Designing a minibinder against a DUF2007 domain-containing protein

A tryptophan on a target helix is the landmark of this site, which belongs to a DUF2007 domain-containing protein from Bacteroidota. Aliphatic and charged side chains surround it, with strands and loops nearby. The binder is a helical protein of 88 residues. All structures here are computer models, and every effect on binding is predicted from them rather than measured.

Target sequence: MDSIVELYAGDLWECEILKTLLNDRDIDCFLRNDIRAAYGPLGSLAQSVRIMVRDTDLSTAQEVVTEFLENRKKP

Starting binder: HKALKKALAALLRAAQKTDNFRSVLRIMRRFIRELKKSKSAEAREIVRNAEDFARYADRNPSSRPSFQRRLARAMKRFMRRVFEELLQ

At the start, the binder's third and fourth helices face the target's Trp13 and its neighbors. Each step mutates the baseline, meaning the best binder so far, and is compared with it.

Tyr56→Leu/Ala74→His is expected to reduce affinity. In the baseline, Tyr56 lies against the target's Ile17 and Phe68, while Ala74 grazes its Glu16 and Thr20. The variant has no reliable modelled pose. Losing an aromatic ring or crowding the alanine's space could each be responsible.

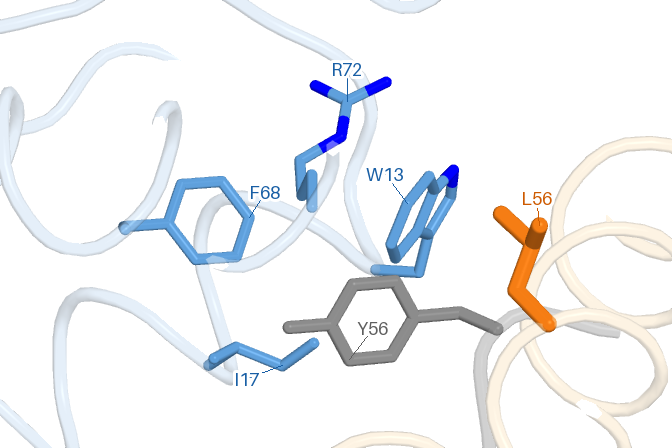
Tyr56→Leu, overlaid on the earlier pose, near target Trp13, Ile17, Phe68 and Arg72, with the old side chain gray, the new one orange and the target blue. Dashes in these pictures mark polar contacts in a single prediction; the discussion ignores those that don't recur across predictions.

Predicted affinity decreases with Arg77→Glu/Phe78→Val. Arg77 forms a salt bridge with the target's Glu16, and Phe78 covers its Leu12 and Trp13. The variant's placement is uncertain, but an acid facing Glu16 and less hydrophobic cover are both plausible penalties.

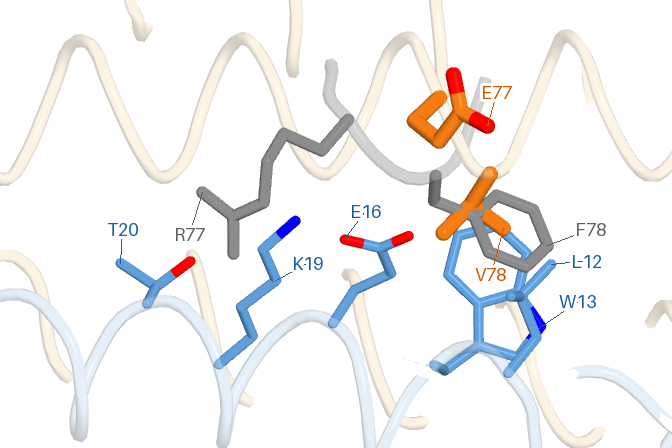
Arg77→Glu/Phe78→Val beside target Leu12, Trp13, Glu16, Lys19 and Thr20.

Glu45→Gln/Arg59→Gln leaves predicted affinity about the same, so the baseline stands. Glu45 only brushes the target's Ala46, while Arg59 hydrogen-bonds to the target backbone at Arg72 and Lys74. Neither glutamine holds a contact, which suggests those bonds add little.

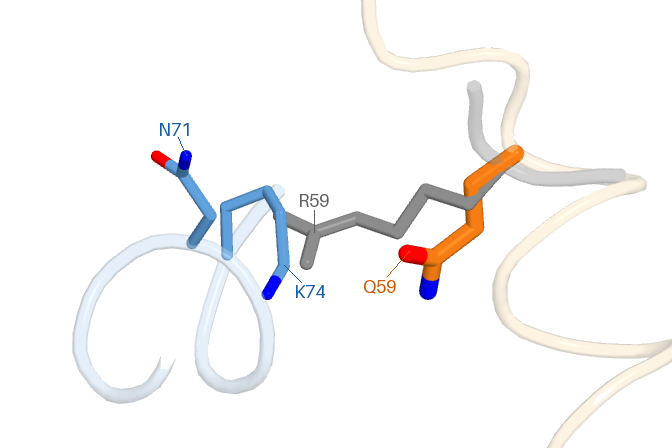
Arg59→Gln near target Asn71 and Lys74, with the old binder overlaid on the new pose.

Arg70→Lys is predicted to be tolerated, without benefit. The arginine hardly reaches the target's Thr20 and Asp24, whereas lysine rests against both and forms a salt bridge with Asp24. The cost of drawing charges out of water may cancel the gain.

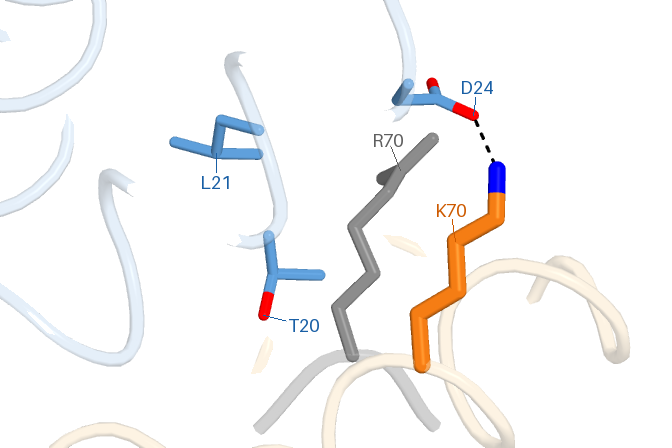
Arg70→Lys beside target Thr20, Leu21 and Asp24.

Arg70→Leu is expected to enhance affinity and becomes the baseline. Leucine also settles against the target's Thr20 and Asp24, but has no charge to bury, which may be its advantage over arginine and lysine. Elsewhere, the binder's Arg77 loses its salt bridge to the target's Glu16 and approaches the like-charged Lys19.

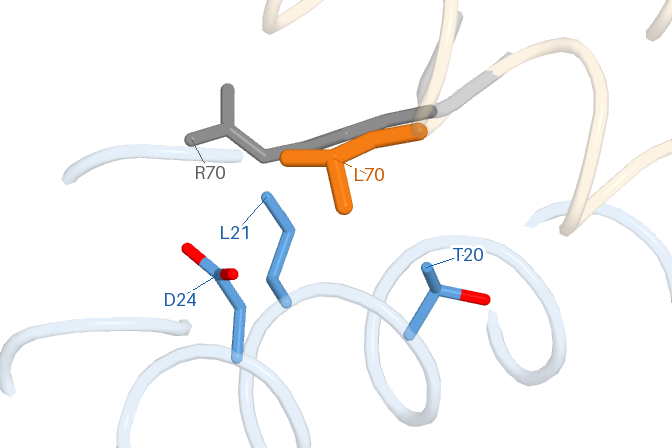
Arg70→Leu beside target Thr20, Leu21 and Asp24.

Arg77→Thr/Phe78→His is computed to be unfavorable, and no dependable pose emerges. Threonine removes the positive charge near the target's Lys19, but histidine puts a smaller, polar ring where Phe78 meets the target's Leu12, Trp13 and Glu16. Poorer hydrophobic packing is a possible cause, though the mutations are not separated.

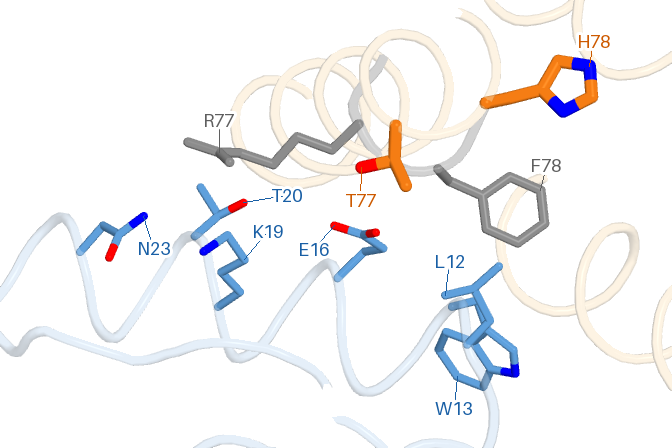
Arg77→Thr/Phe78→His, overlaid on the earlier pose, near target Leu12, Trp13, Glu16 and Lys19.

With Arg64→Ser, predicted affinity increases, and the mutation is kept. Neither residue at this loop position holds a target contact, so the effect is presumably indirect. The binder's Leu70 shifts from the target's Asp24 to the hydrophobic Leu21, while binder Arg73 meets Thr20 and forms a salt bridge with Asp24.

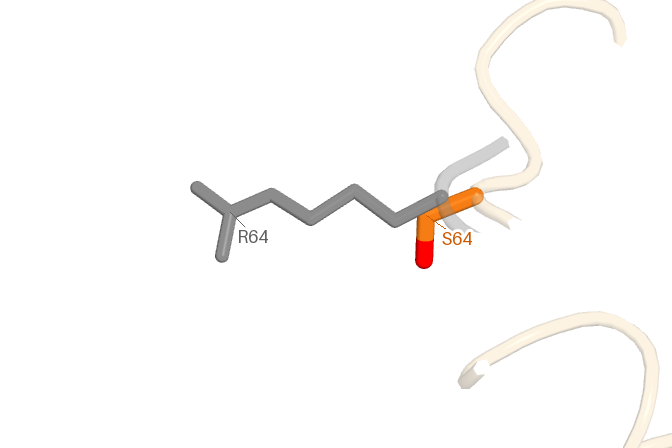
Arg64→Ser, with no target residue close enough to draw.

Glu42→Leu/Phe67→Tyr is predicted to be advantageous, and both mutations join the baseline. Neither original residue has a lasting contact. Leu42 now leans on the target's Arg36, and Tyr67 skims its Ile17, Phe68 and Asn71. Either could help by widening the interface.

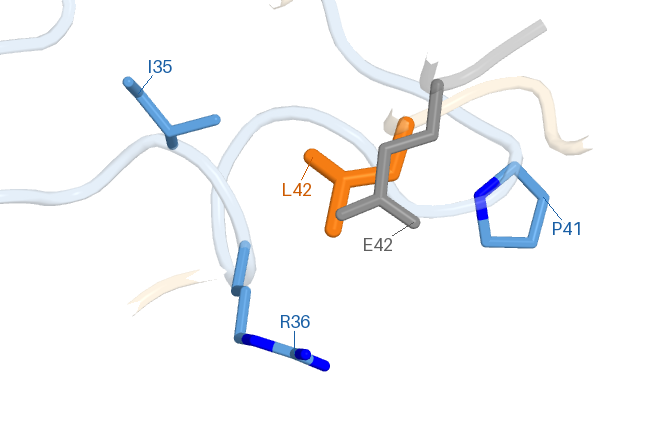
Glu42→Leu beside target Ile35, Arg36 and Pro41.

Phe53→Ile/Arg77→Lys is expected to reduce affinity. Isoleucine still touches the target's Trp13 and Ile17, though its short, branched shape may fit less well. Lysine keeps the positive charge near the target's Lys19 and loses the hydrogen bond that Arg77 makes to Thr20. New hydrogen bonds from binder Asn49 and Asp52 apparently do not compensate.

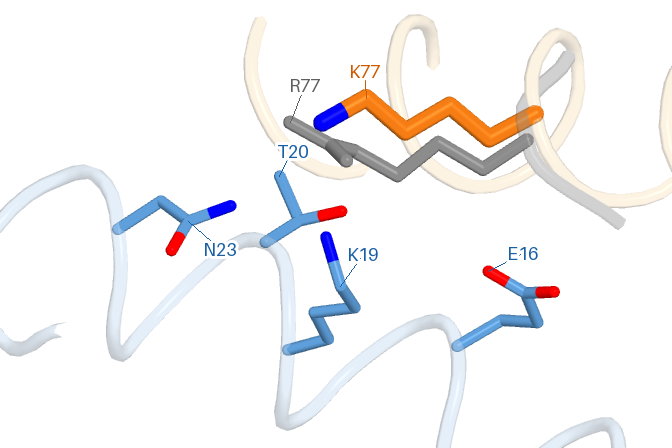
Arg77→Lys beside target Glu16, Lys19, Thr20 and Asn23.

Glu45→Tyr/Asn60→Gln is computed to be favorable and is carried forward. Glu45 lies against the target's Tyr39 and Leu45; tyrosine instead reaches Ile35 and Leu45 and hydrogen-bonds to Ser48. A ring plausibly suits these aliphatic neighbors better than an acid. Gln60 lightly touches the target's Asn71, which Asn60 does not, and binder Tyr56 gains a hydrogen bond there, so the credit cannot be assigned.

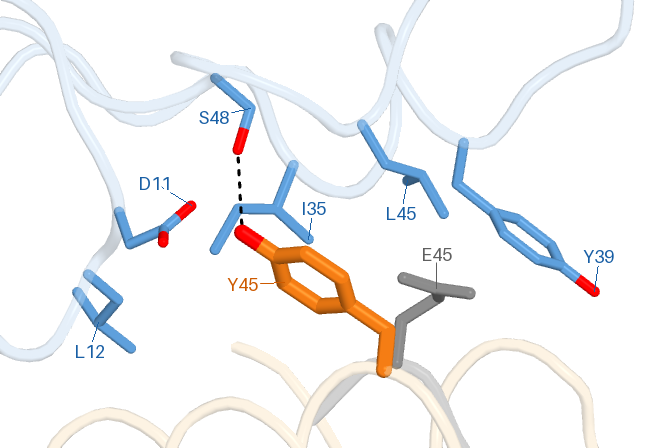
Glu45→Tyr near target Ile35, Tyr39, Leu45 and Ser48.

Predicted affinity hardly moves with Leu42→Phe/Arg77→Ala, and neither mutation is kept. Phenylalanine sits more fully on the target's Ile35 and Tyr39 than leucine, and alanine removes the like charge near its Lys19. Lost hydrogen bonds from binder Tyr45, Tyr56 and Arg59 may offset these gains.

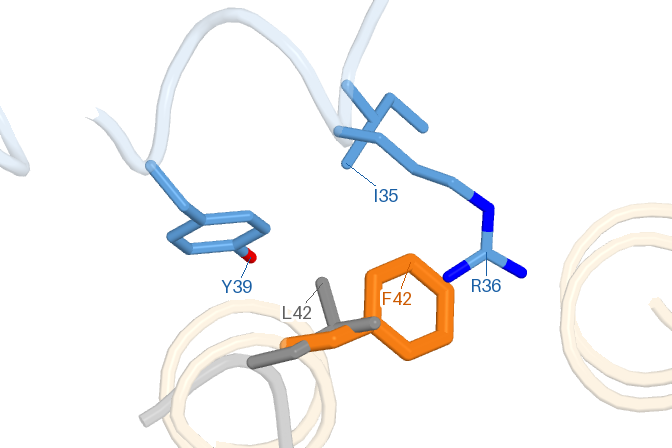
Leu42→Phe beside target Ile35, Arg36 and Tyr39.

Tyr45→Phe/Phe53→Thr is predicted to be severely damaging, leaving no trustworthy pose. Phenylalanine lacks the hydroxyl that bonds to the target's Ser48, and threonine offers a small, polar group in place of the ring on Trp13 and Ile17. The second change looks more disruptive chemically, but neither is tested alone.

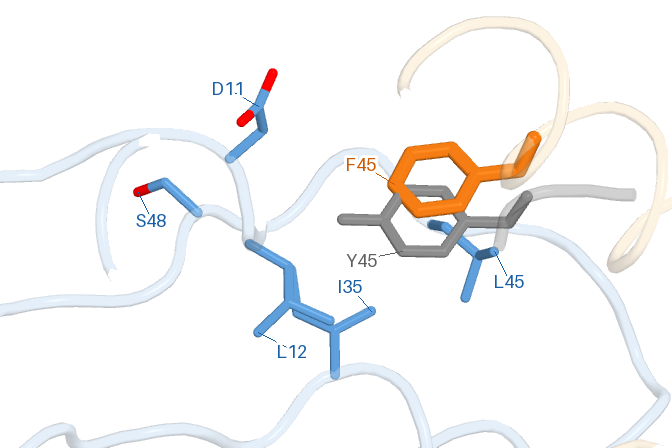
Tyr45→Phe near target Ile35, Leu45 and Ser48.

Asp52→Glu is computed to be neutral. The longer acid stays against the target's Trp13 and adds a hydrogen bond to it, but remains near the like-charged Asp11. Binder Arg73 also loses its salt bridge to the target's Asp24, so gains and losses may balance.

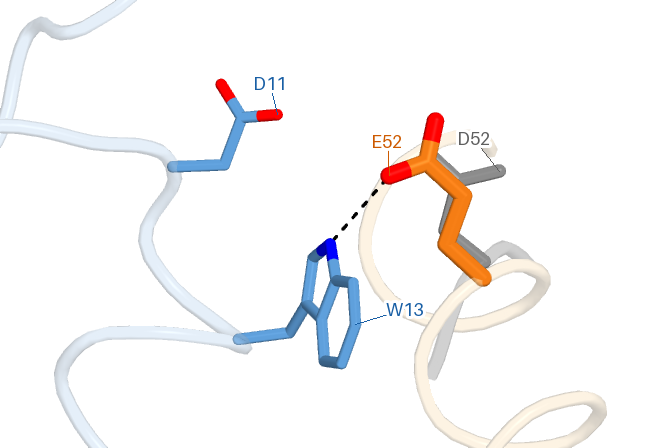
Asp52→Glu beside target Asp11 and Trp13.

Tyr45→Lys/Asp58→His is predicted to be tolerated but brings no improvement. Lysine gives up tyrosine's contacts with the target's Ile35, Leu45 and Ser48, and only grazes its Leu42, Gly43 and Ser44. Position 58 stays clear of the target. Tyr45 thus seems replaceable, although closer packing by binder Tyr67 and Leu70 could mask a loss.

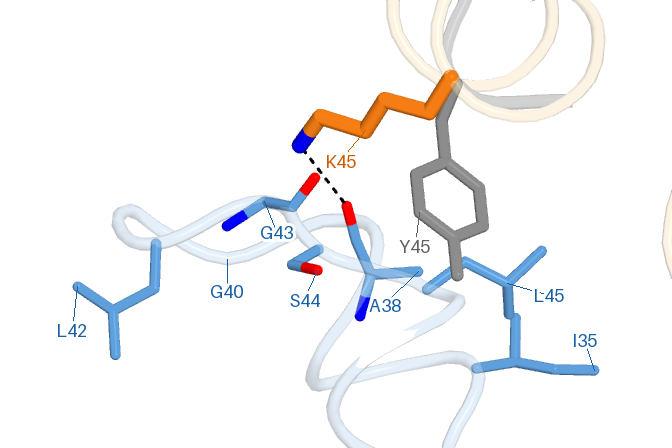
Tyr45→Lys near target Ile35, Leu42, Gly43, Ser44 and Leu45.

Phe53→Met/Arg77→Ala is expected to enhance affinity and gives a new baseline. Methionine retains the contacts with the target's Trp13 and Ile17, perhaps molding to them more easily than a ring. Alanine removes the charge near Lys19, and binder Tyr67, Leu70 and Ala74 gain packing on the target's Leu21, Asp24 and Thr20, respectively. Arg77→Ala brings no net gain when paired with Leu42→Phe, which hints at a role for methionine without isolating it.

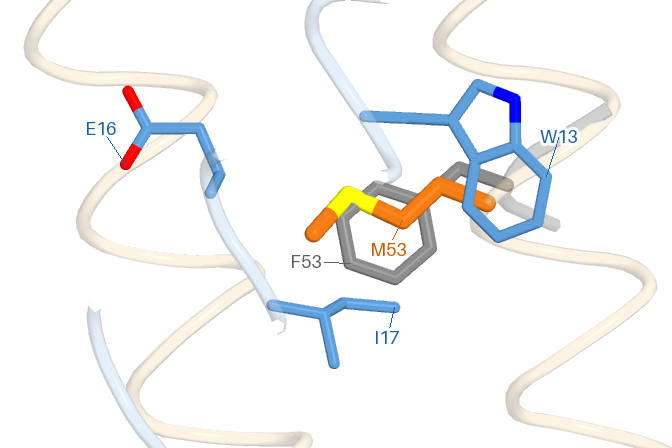
Phe53→Met beside target Trp13, Glu16 and Ile17.

Predicted affinity decreases sharply with Ala74→Asn/Ala77→Asn. Ala74 fits against the target's Ile17 and Thr20; asparagine still touches Ile17 and hydrogen-bonds to Thr20. Asn77 loses alanine's faint contact with Glu16. Binder Tyr67, Leu70 and Arg73 all lose packing, suggesting that the larger, polar side chains keep the fourth helix from seating closely.

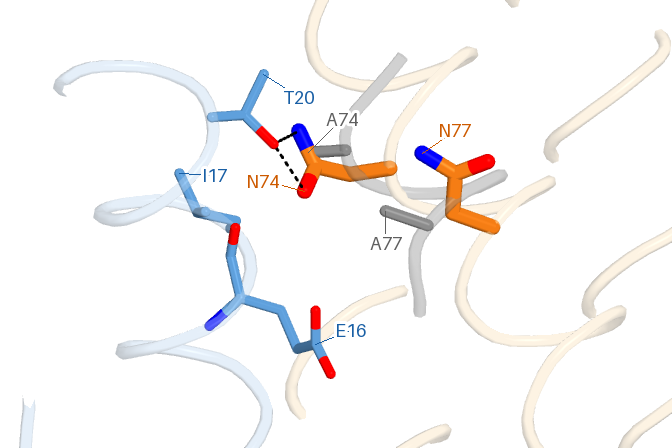
Ala74→Asn/Ala77→Asn beside target Glu16, Ile17 and Thr20.

Ser23→Glu/Asp52→Glu has no appreciable effect on predicted affinity. Position 23 remains away from the interface. Glu52 keeps the contact with the target's Trp13 and here avoids Asp11, to which binder Tyr45 now hydrogen-bonds. These apparent gains leave the flat result unexplained, and the baseline stays.

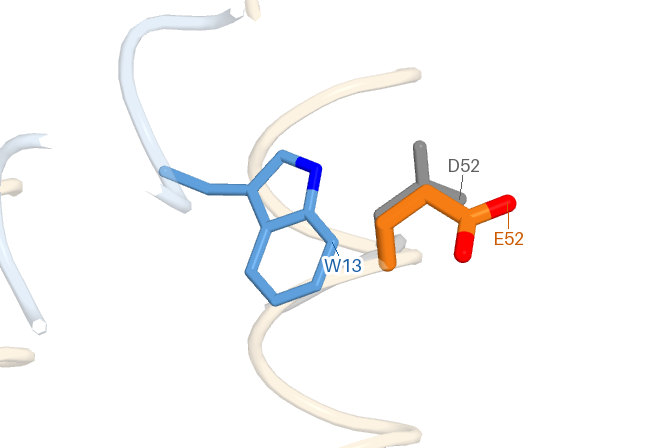
Asp52→Glu beside target Trp13.

Ala77→Ser/Phe78→Ala is computed to be strongly unfavorable. Serine turns a marginal contact with the target's Glu16 into a hydrogen bond. Ala78 still touches Trp13 and Glu16 but cannot reach Leu12 as phenylalanine does, and binder Asn49 loses its bonds to the backbone of Leu12 and Trp13. Removing the ring probably unsettles this patch, though serine may contribute.

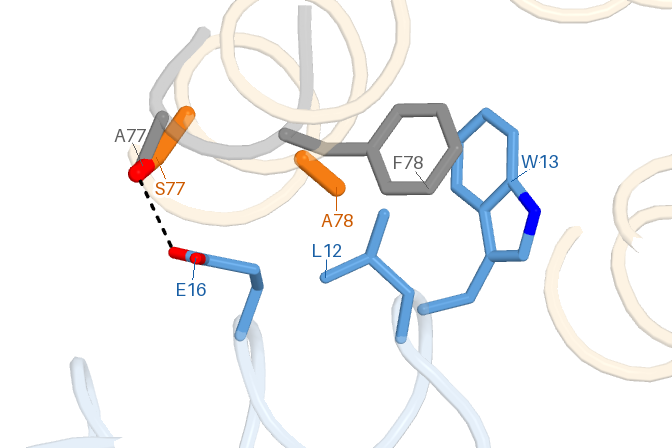
Ala77→Ser/Phe78→Ala beside target Leu12, Trp13 and Glu16.

Tyr56→Phe/Ser66→Arg leaves predicted affinity essentially unchanged and is not adopted. Phenylalanine preserves tyrosine's packing on the target's Trp13, Ile17, Phe68 and Arg72, but cannot hydrogen-bond to Asn71. Arg66 forms a salt bridge with the target's Asp24 where serine has no contact. The hydroxyl may be dispensable, or the bridge may compensate for it.

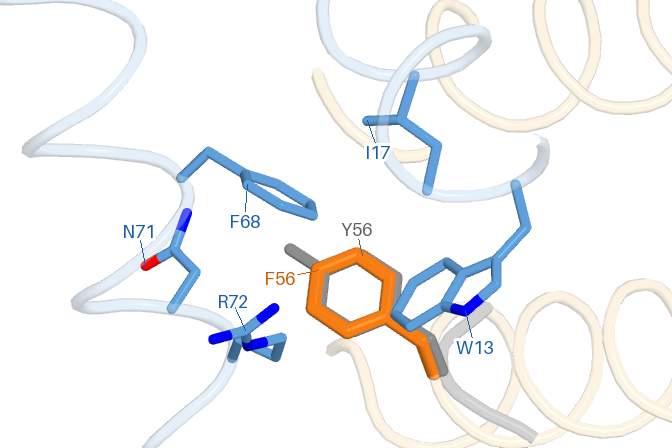
Tyr56→Phe near target Trp13, Ile17, Phe68, Asn71 and Arg72.

The best design overall is the baseline reached with Phe53→Met/Arg77→Ala. Relative to the start it carries Glu42→Leu/Glu45→Tyr/Phe53→Met/Asn60→Gln/Arg64→Ser/Phe67→Tyr/Arg70→Leu/Arg77→Ala. Its predicted binding is far better, and its interface is modelled with confidence.

Final binder: HKALKKALAALLRAAQKTDNFRSVLRIMRRFIRELKKSKSALARYIVRNAEDMARYADRQPSSSPSYQRLLARAMKAFMRRVFEELLQ

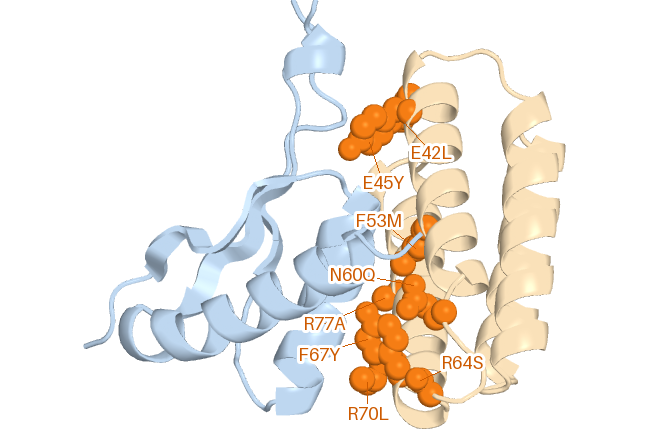
The final complex, with the target pale blue, the binder pale orange and side chains that differ from the start as orange spheres.

The predictions favor hydrophobic cover over the target's Leu12, Trp13 and Ile17. On the binder, this means phenylalanine at 78, methionine or phenylalanine at 53 and an aromatic ring at 56, supported by Leu71. Binder Asn49 adds hydrogen bonds to the target backbone at Leu12 and Trp13. Along the target's Thr20 and Leu21, the favored arrangement has leucine at binder position 70, Tyr67 beside it and a small alanine at 74. Alanine also serves at 77, where arginine or lysine can end up near the target's Lys19. At the edges, binder Tyr45 and Leu86 meet the target's Ile35, Gln60 bonds to Asn71 and Arg81 pairs with Glu16.

The predictions argue against small, branched or polar replacements at binder positions 53 and 78, loss of the ring at 56, and larger polar residues at 74, with the caution that each is tested only alongside another mutation. Extra salt bridges or hydrogen bonds at the rim often bring no computed gain, so they are a poor trade for close nonpolar packing.